The site on this alpha-amylase from Actinomycetes posed a problem of mixed chemistry. It consisted largely of β-strands, on which aromatic and aliphatic side chains lay among arginines and a glutamate. A binder had to cover the nonpolar patches while accommodating charged groups that are costly to remove from water. The starting binder was an 88-residue helical miniprotein.

Target sequence: MCGAKAGGPDLAGVDVANETIIQGSVTRDGEPVSGYVRLLDGGGEFTAEVPTSATGQFRFFAAPGTWTVRALVPGGTADRTVVAQKGEAADVAIAV

Starting binder sequence: KKKEKFKMSKKEAKKLIKNKINFYENFLASSGSGSDSDEAKSILNAAKKFFNKHLPDDDDDGVLEIEEEEDPDTRYAFKMLKAILLKR

Co-folded model of the target and the binder:
Amino acid sequence: MCGAKAGGPDLAGVDVANETIIQGSVTRDGEPVSGYVRLLDGGGEFTAEVPTSATGQFRFFAAPGTWTVRALVPGGTADRTVVAQKGEAADVAIAV
Amino acid sequence: KKKEKFKMSKKEAKKLIKNKINFYENFLASSGSGSDSDEAKSILNAAKKFFNKHLPDDDDDGVLEIEEEEDPDTRYAFKMLKAILLKR
């Protein structure tokens, strides 16, 4: 078993082969935290922003490329750079 | 140039925008200063402007029809609401 698993939503029912997916979870002190996740493109331009789910999860459908995922929660932010590819989910765990 | 349009209930749009305003107000109270605070202030102002322009409190019924506009404040709200709607 590898180390910590990324905690994005289940991929059941998602046409992964034809989608570029960026997903994951946001935690603080190991617990899901309520907040927003912002998707910024390769030039740093805002593309989308969604609230975290009740379990701290998020999902974006995006174009292939390099993206910045910014989690915003009370008391702080955290950024992660992800490379998204068609046909596989980029799953990231963000601790803020 | 292409323009995207979508519709959602005013009740749902108000809920989403109010939740975002509340979150960013709390975020700014908690976070203090820095570049994250400047960005959050800009987004809070954009969300408030959008709410006041399109979703006044005196009308909870009906459908909000949203078209992508070139105004940065409206464009931000459009992208945020679209991303939430498409997630479904």
């Amino acid at each position: 078993m590898c180390g910590a698993k990324a905690g994005g939503p289940d991929l059941a029912g998602v046409d992964v082969a034809n989608e570029t997916i960026i997903q994951g979870s946001v935690t603080r002190d190991g617990e899901p935290v309520s907040g927003y996740v912002r998707l910024l493109d390769g030039g740093g331009e805002f593309t989308a922003e969604v609230p975290t789910s009740a379990t701290g999860q998020f999902r974006f459908f995006a174009a292939p490329g390099t993206w910045t995922v910014r989690a915003l929660v009370p008391g702080g932010t955290a950024d992660r750079t992800v490379v998204a590819q068609k046909g596989e989910a980029a799953d990231v765990a963000i601790a803020v | 140039k292409k323009k995207e349009k979508f519709k959602m209930s005013k009740k749902e749009a108000k809920k989403l925008i109010k939740n975002k305003i509340n979150f960013y107000e709390n975020f700014l109270a908690s976070s203090g200063s820095g570049s994250d605070s400047d960005e959050a202030k800009s987004i809070l102002n954009a969300a408030k402007k959008f709410f006041n322009k399109h979703l006044p409190d005196d009308d909870d019924d009906g459908v909000l029809e949203i078209e992508e506009e070139e105004d940065p404040d409206t464009r931000y709200a459009f992208k945020m609401l679209k991303a939430i709607l498409l997630k479904r």

Nothing was measured in the laboratory, and every structure and outcome below was computed. Each design was made from, and compared with, the best design so far, termed the template. Replaced residues always belonged to the binder.

## Design 1: Ser31Asn + Lys79Ile

Ser31, in a loop, had no steady target contact, while Lys79 in helix 3 packed against target Phe46 and hydrogen-bonded to its backbone. Once both were replaced, binding was expected to decrease. No reliable pose emerged. Isoleucine cannot donate a side-chain hydrogen bond, which may have mattered, but the two effects were not separated.

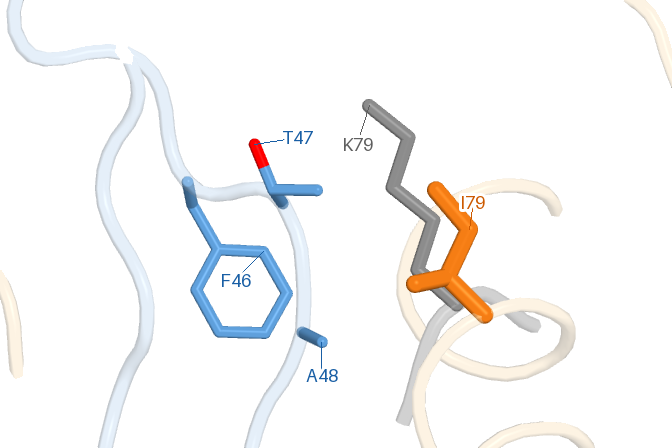
Lys79Ile near target Phe46, Thr47 and Ala48, with the old side chain gray, the new one orange and target residues blue. The close-ups each come from a single predicted structure, whose polar contacts are dashed; some don't hold up in repeat predictions, and the text doesn't count them.

## Design 2: Glu39Met

Glu39 in helix 2 lay against target Arg38 and formed salt bridges with it and Arg70. For this variant, predicted binding deteriorated. The complex could not be placed with confidence, plausibly because neutral methionine left the arginines without a counter-charge.

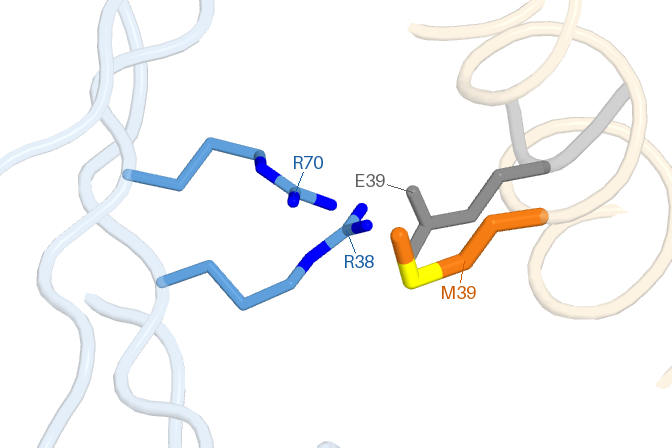
Glu39Met beside target Arg38 and Arg70.

## Design 3: Leu86Lys

Leu86 in helix 3 made no persistent contact with the target. With lysine in place, modelled binding stayed level, and the template was retained. Lys86 only grazed target Phe61, apparently too lightly to matter.

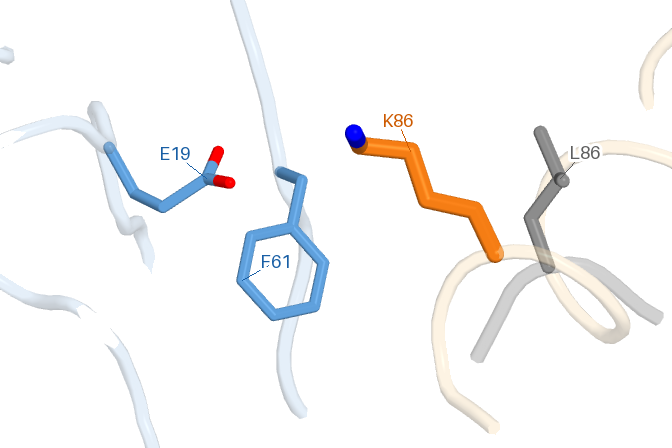
Leu86Lys with target Glu19 and Phe61.

## Design 4: Lys79Arg

Lys79 rested on target Phe46 and hydrogen-bonded to its backbone. With arginine, predicted binding held steady, and the replacement was not adopted. Arg79 kept the hydrogen bond and packed against target Thr47 instead, suggesting that either long, basic donor could serve.

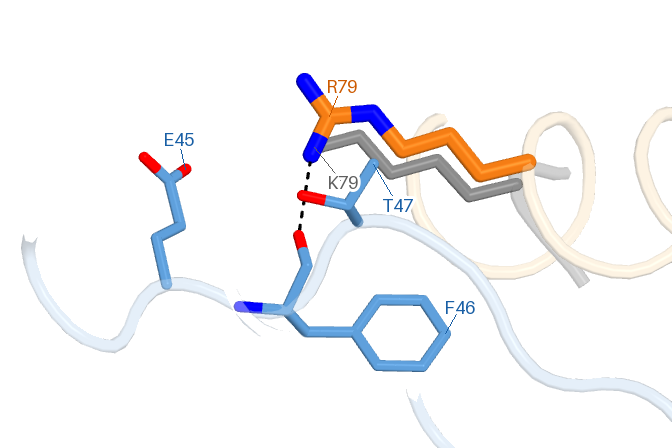
Lys79Arg near target Glu45, Phe46 and Thr47.

## Design 5: Lys20Leu

Lys20 in helix 1 packed against target Tyr36, hydrogen-bonded to it through the backbone, and formed a salt bridge with target Glu49. With the replacement applied, predicted binding was enhanced, and this design became the template. Leu20 gave up the salt bridge but kept the Tyr36 contacts. Elsewhere, binder Met80 gained packing against target Glu49, and binder Lys87 against target Arg59. A nonpolar neighbor may have suited the tyrosine ring better than a charged one.

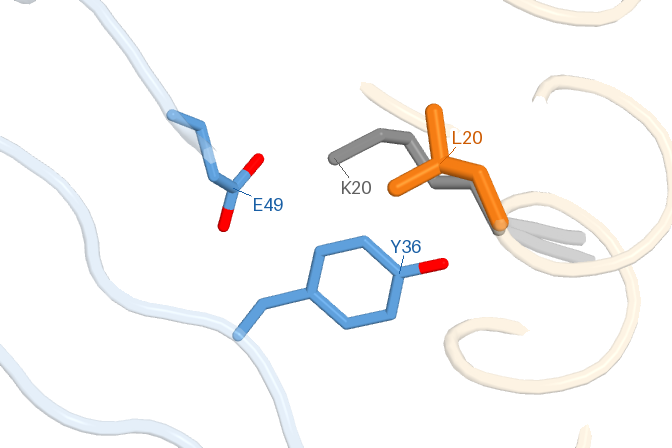
Lys20Leu beside target Tyr36 and Glu49.

## Design 6: Glu39Met + Asp59Glu

Glu39 still paired with target Arg38 and Arg70, whereas the loop residue Asp59 had no stable target contact. Once both were changed, binding was expected to decrease sharply. No dependable pose was obtained. Given design 2, the lost charge at position 39 was the likelier cause.

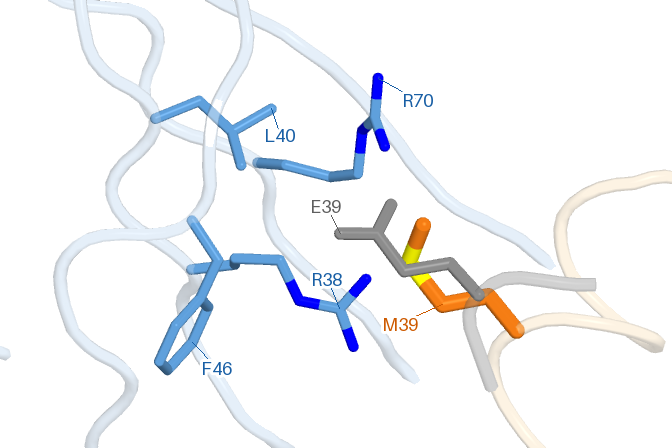
Glu39Met among target Arg38, Leu40, Phe46 and Arg70.

## Design 7: Glu39Met

Glu39, the partner of target Arg38 and Arg70, was next replaced alone in the Leu20 template. Predicted binding deteriorated greatly, and the pose was again uncertain. Asp59Glu was therefore not needed to explain the previous result.

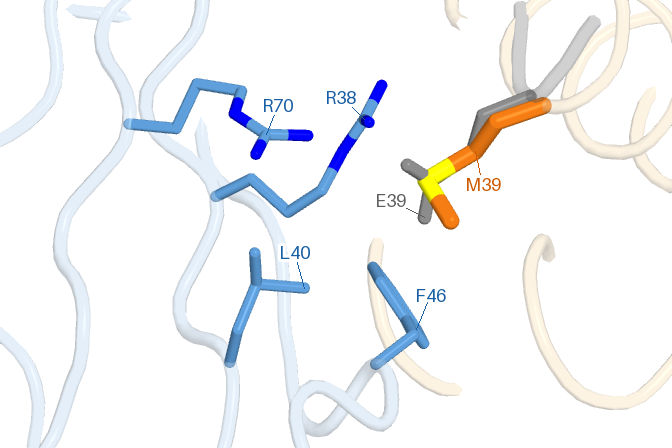
Glu39Met laid onto the template's pose, with target Arg38, Leu40, Phe46 and Arg70.

## Design 8: Asp36His + Tyr76Gln

Asp36 in helix 2 hydrogen-bonded to target Thr77. Tyr76 in helix 3 packed against target Phe46 and Glu49 and hydrogen-bonded to the latter. With both replacements in place, modelled binding fell, and no trustworthy arrangement was found. Losing either an acid near the target's arginines or an aromatic ring against Phe46 could have been responsible.

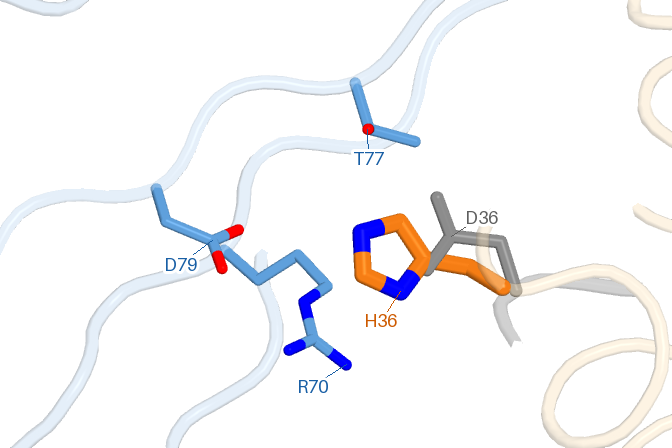
Asp36His near target Arg70, Thr77 and Asp79.

## Design 9: Lys87Asn

Lys87, at the end of helix 3, hydrogen-bonded to the backbone of target Pro51 and lay against target Arg59. With asparagine, predicted binding held steady, so lysine was retained. Asn87 kept the Arg59 packing without the hydrogen bond, a loss perhaps offset by removing a positive charge beside arginine.

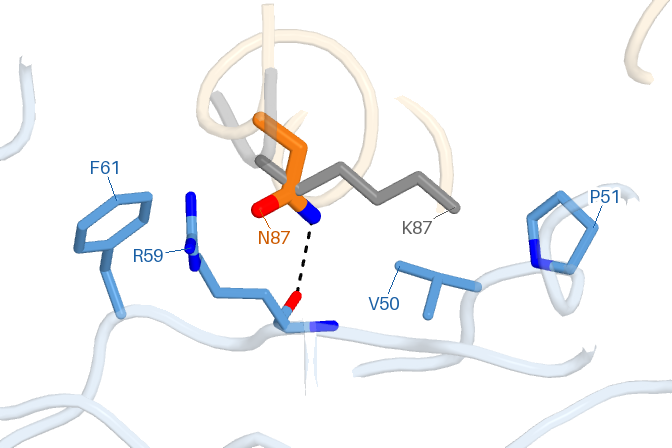
Lys87Asn with target Val50, Pro51, Arg59 and Phe61.

## Design 10: Tyr24Thr

Tyr24 in helix 1 hydrogen-bonded to target Arg38 and Glu49 and packed against Glu49. With threonine substituted, predicted binding was greatly reduced, leaving no credible pose. Threonine also carries a hydroxyl, but was probably too short to reach these partners or to replace the ring's packing.

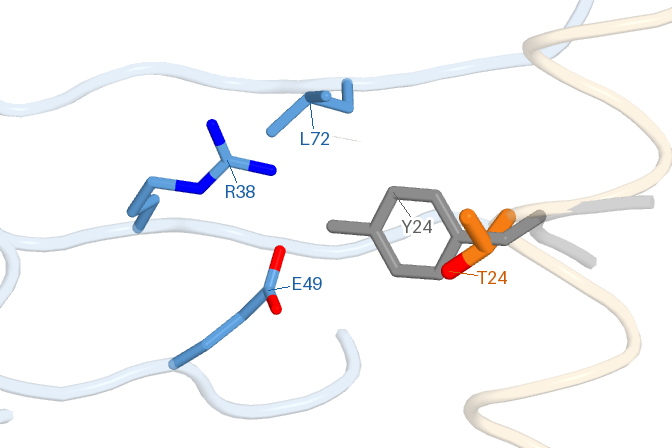
Tyr24Thr laid onto the template's pose, with target Arg38, Glu49 and Leu72.

## Design 11: Glu39Lys

Glu39 formed salt bridges with target Arg38 and Arg70. Once its charge was reversed, binding was expected to decrease steeply. The binder's placement became uncertain. Lysine would be expected to repel the arginines, although the methionine variants suggested that losing the acid was damaging enough.

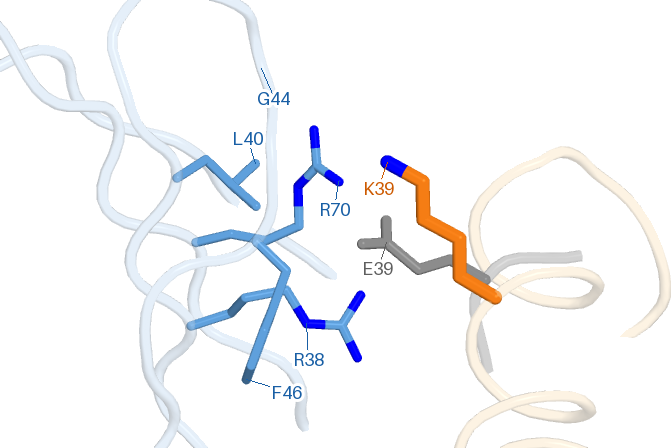
Glu39Lys among target Arg38, Leu40, Gly44, Phe46 and Arg70.

## Design 12: Phe27Gln

Phe27 in helix 1 lay against target Leu72 and Thr77. For the glutamine variant, predicted binding deteriorated severely, and no pose could be trusted. A flexible, polar amide was presumably a poor substitute for a broad ring over the leucine.

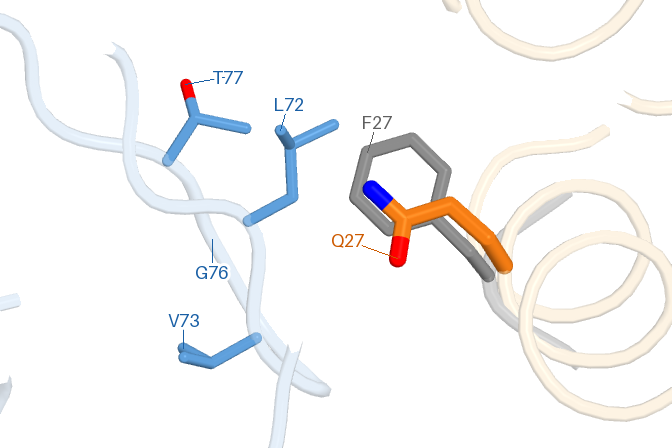
Phe27Gln laid onto the template's pose, with target Leu72, Val73, Gly76 and Thr77.

## Design 13: Ile84Val + Leu86Lys

In helix 3 of the template, Ile84 packed against target Val50 and Pro51, and Leu86 against target Phe61. With both replacements in place, modelled binding rose, and the pair was carried forward. Val84 and Lys86 kept the same partners, while binder Met80 lost its packing against target Glu49. These contacts did not explain the gain. Leu86Lys alone had been neutral, but on a different template, so neither replacement could be credited.

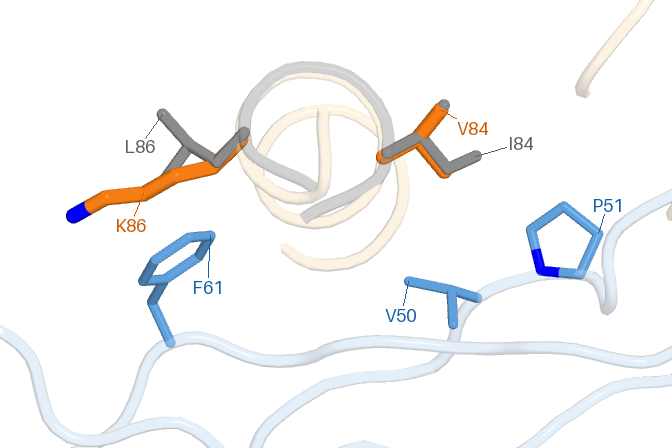
Ile84Val + Leu86Lys beside target Val50, Pro51 and Phe61.

## Design 14: Leu20Ile + Val84Leu

Leu20 made packing and backbone contacts with target Tyr36, and Val84 rested on target Val50 and Pro51. With these replacements, predicted binding weakened markedly, and the pose was unreliable. Both positions remained aliphatic, which implicated shape: isoleucine branches closer to the backbone than leucine, and leucine reaches farther than valine. Either change could have disturbed the fit.

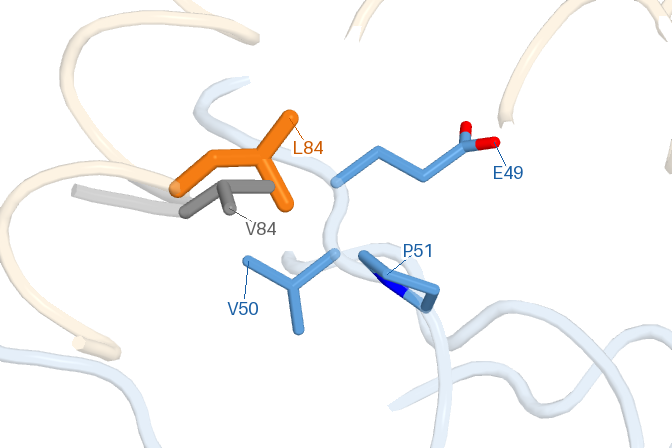
Val84Leu near target Glu49, Val50 and Pro51.

## Design 15: Leu20Phe + Phe23Ile

Leu20 adjoined target Tyr36, while Phe23, a turn along helix 1, packed against target Tyr36, Leu72, Val73 and Pro74. With both replacements applied, predicted binding was strongly reduced. No convincing complex resulted. Crowding at position 20 and lost coverage at position 23 were both plausible causes.

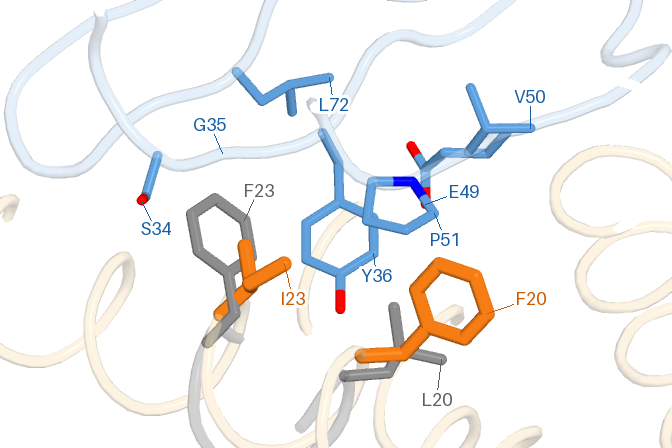
Leu20Phe + Phe23Ile laid onto the template's pose, with target residues including Gly35, Tyr36, Glu49 and Leu72.

## Design 16: Lys87Asn

In the template carrying Val84 and Lys86, Lys87 still hydrogen-bonded to the backbone of target Pro51 and lay against target Arg59. Once asparagine was introduced, binding was expected to increase, and this design became the template. Asn87 packed against Arg59 and, unlike in design 9, hydrogen-bonded to its backbone. That bond may explain why a previously neutral replacement helped in this background.

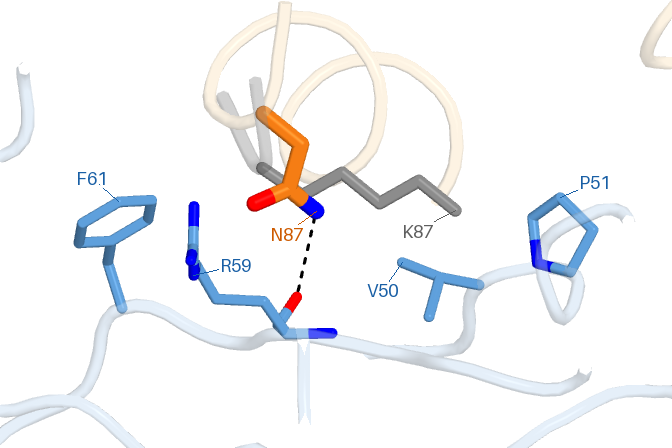
Lys87Asn with target Val50, Pro51, Arg59 and Phe61.

## Design 17: Phe23Leu

Phe23 covered target Gly35, Tyr36, Leu72, Val73 and Pro74. For the leucine variant, predicted binding deteriorated sharply, with no well-defined pose. Consistent with design 15, a smaller aliphatic side chain seemed unable to span this patch as the flat ring did.

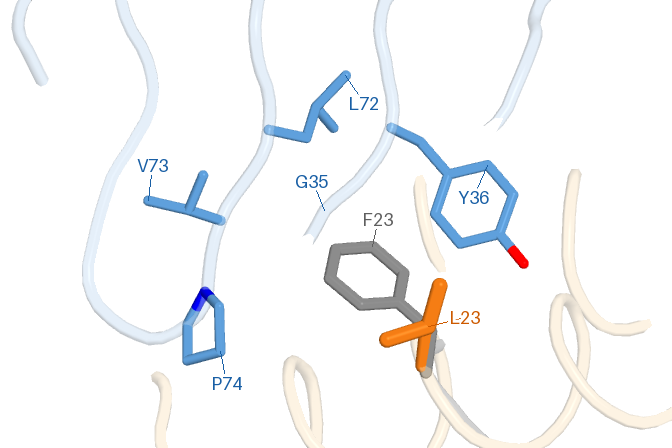
Phe23Leu laid onto the template's pose, with target Gly35, Tyr36, Leu72, Val73 and Pro74.

## Design 18: Asn19Leu

Asn19 in helix 1 only brushed target Tyr36. With leucine in place, modelled binding fell, and asparagine was retained. Leu19 made equally marginal contact, so the contacts offered no explanation.

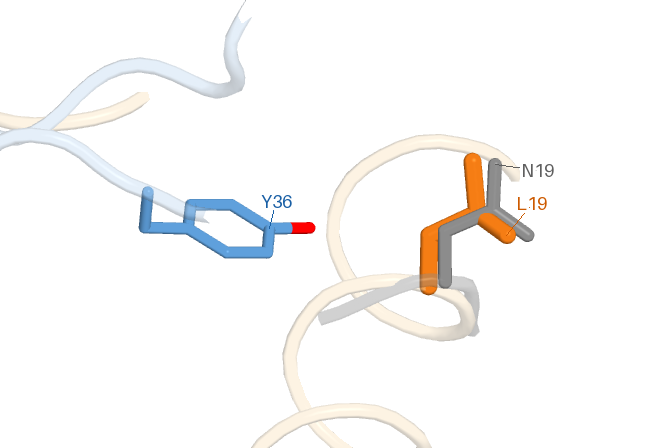
Asn19Leu near target Tyr36.

## Design 19: Met80Ile + Ala83Gln

In helix 3, Met80 made only glancing contact with target Glu49, as did Ala83 with target Ala48 and Val50. With both replacements, predicted binding improved, and the pair was adopted. Ile80 packed against target Phe46 and Glu49. Gln83 lay against target Ala48, Val50 and Phe60 and hydrogen-bonded to the backbone of Phe61.

Elsewhere, binder Asp36 gained a salt bridge with target Arg38, and binder Ile43 came to rest on target Phe46. Binder Glu39 lost its Arg38 contacts, and binder Tyr76 its hydrogen bond to target Glu49. Closer packing of helix 3 probably contributed to the gain, although the replacements were not tested separately.

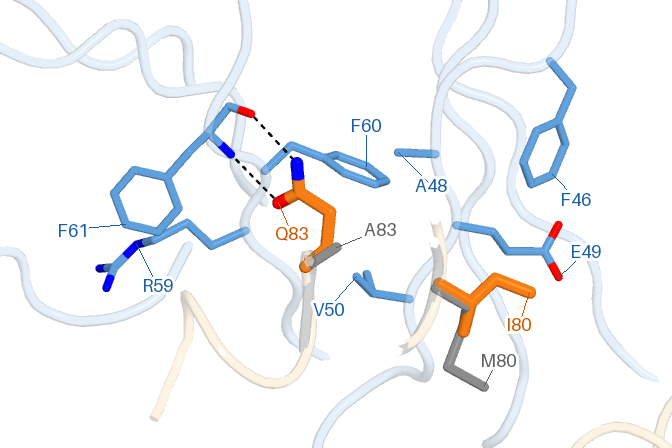
Met80Ile + Ala83Gln with target Phe46, Ala48, Glu49, Val50, Arg59, Phe60 and Phe61.

## The final design

Design 19 was the best overall, carrying Lys20Leu + Met80Ile + Ala83Gln + Ile84Val + Leu86Lys + Lys87Asn. Its interface was modelled with confidence, and it was predicted to bind far better than the starting design.

Final binder sequence: KKKEKFKMSKKEAKKLIKNLINFYENFLASSGSGSDSDEAKSILNAAKKFFNKHLPDDDDDGVLEIEEEEDPDTRYAFKILKQVLKNR

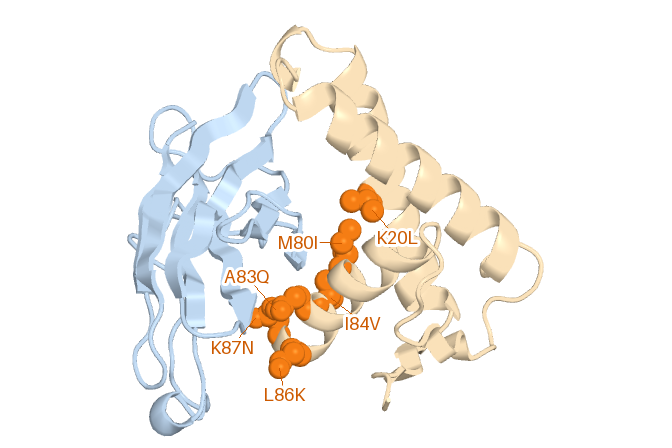
The final complex, with the target pale blue, the binder pale orange and side chains that differ from the start shown as orange spheres.

## What the predictions favored

On helix 1, the predictions favored leucine at position 20 against target Tyr36, and phenylalanines at 23 and 27 over the patch around target Leu72. They also favored tyrosine at 24, long enough to hydrogen-bond to target Arg38 and Glu49.

On helix 2, they favored acidic side chains facing target Arg38 and Arg70. Glu39 tolerated neither replacement tried, although Asp36 held the salt bridges in the final model.

On helix 3, binder Tyr76, Lys79 and Ile80 enclosed target Phe46 together with Ile43 from helix 2, while Arg75 hydrogen-bonded to its backbone. Farther along, Lys86 lay against target Phe61, and the amide residues Gln83 and Asn87 reached the backbone of target Phe61 and Arg59. Ile80 and Gln83 were supported only as a pair, as were Val84 and Lys86.

The predictions argued against replacing the helix 1 aromatics with smaller or nonaromatic side chains, neutralizing or reversing the charge at position 39, and placing leucine at the peripheral position 19. They also cautioned against treating nonpolar side chains of different shapes as interchangeable.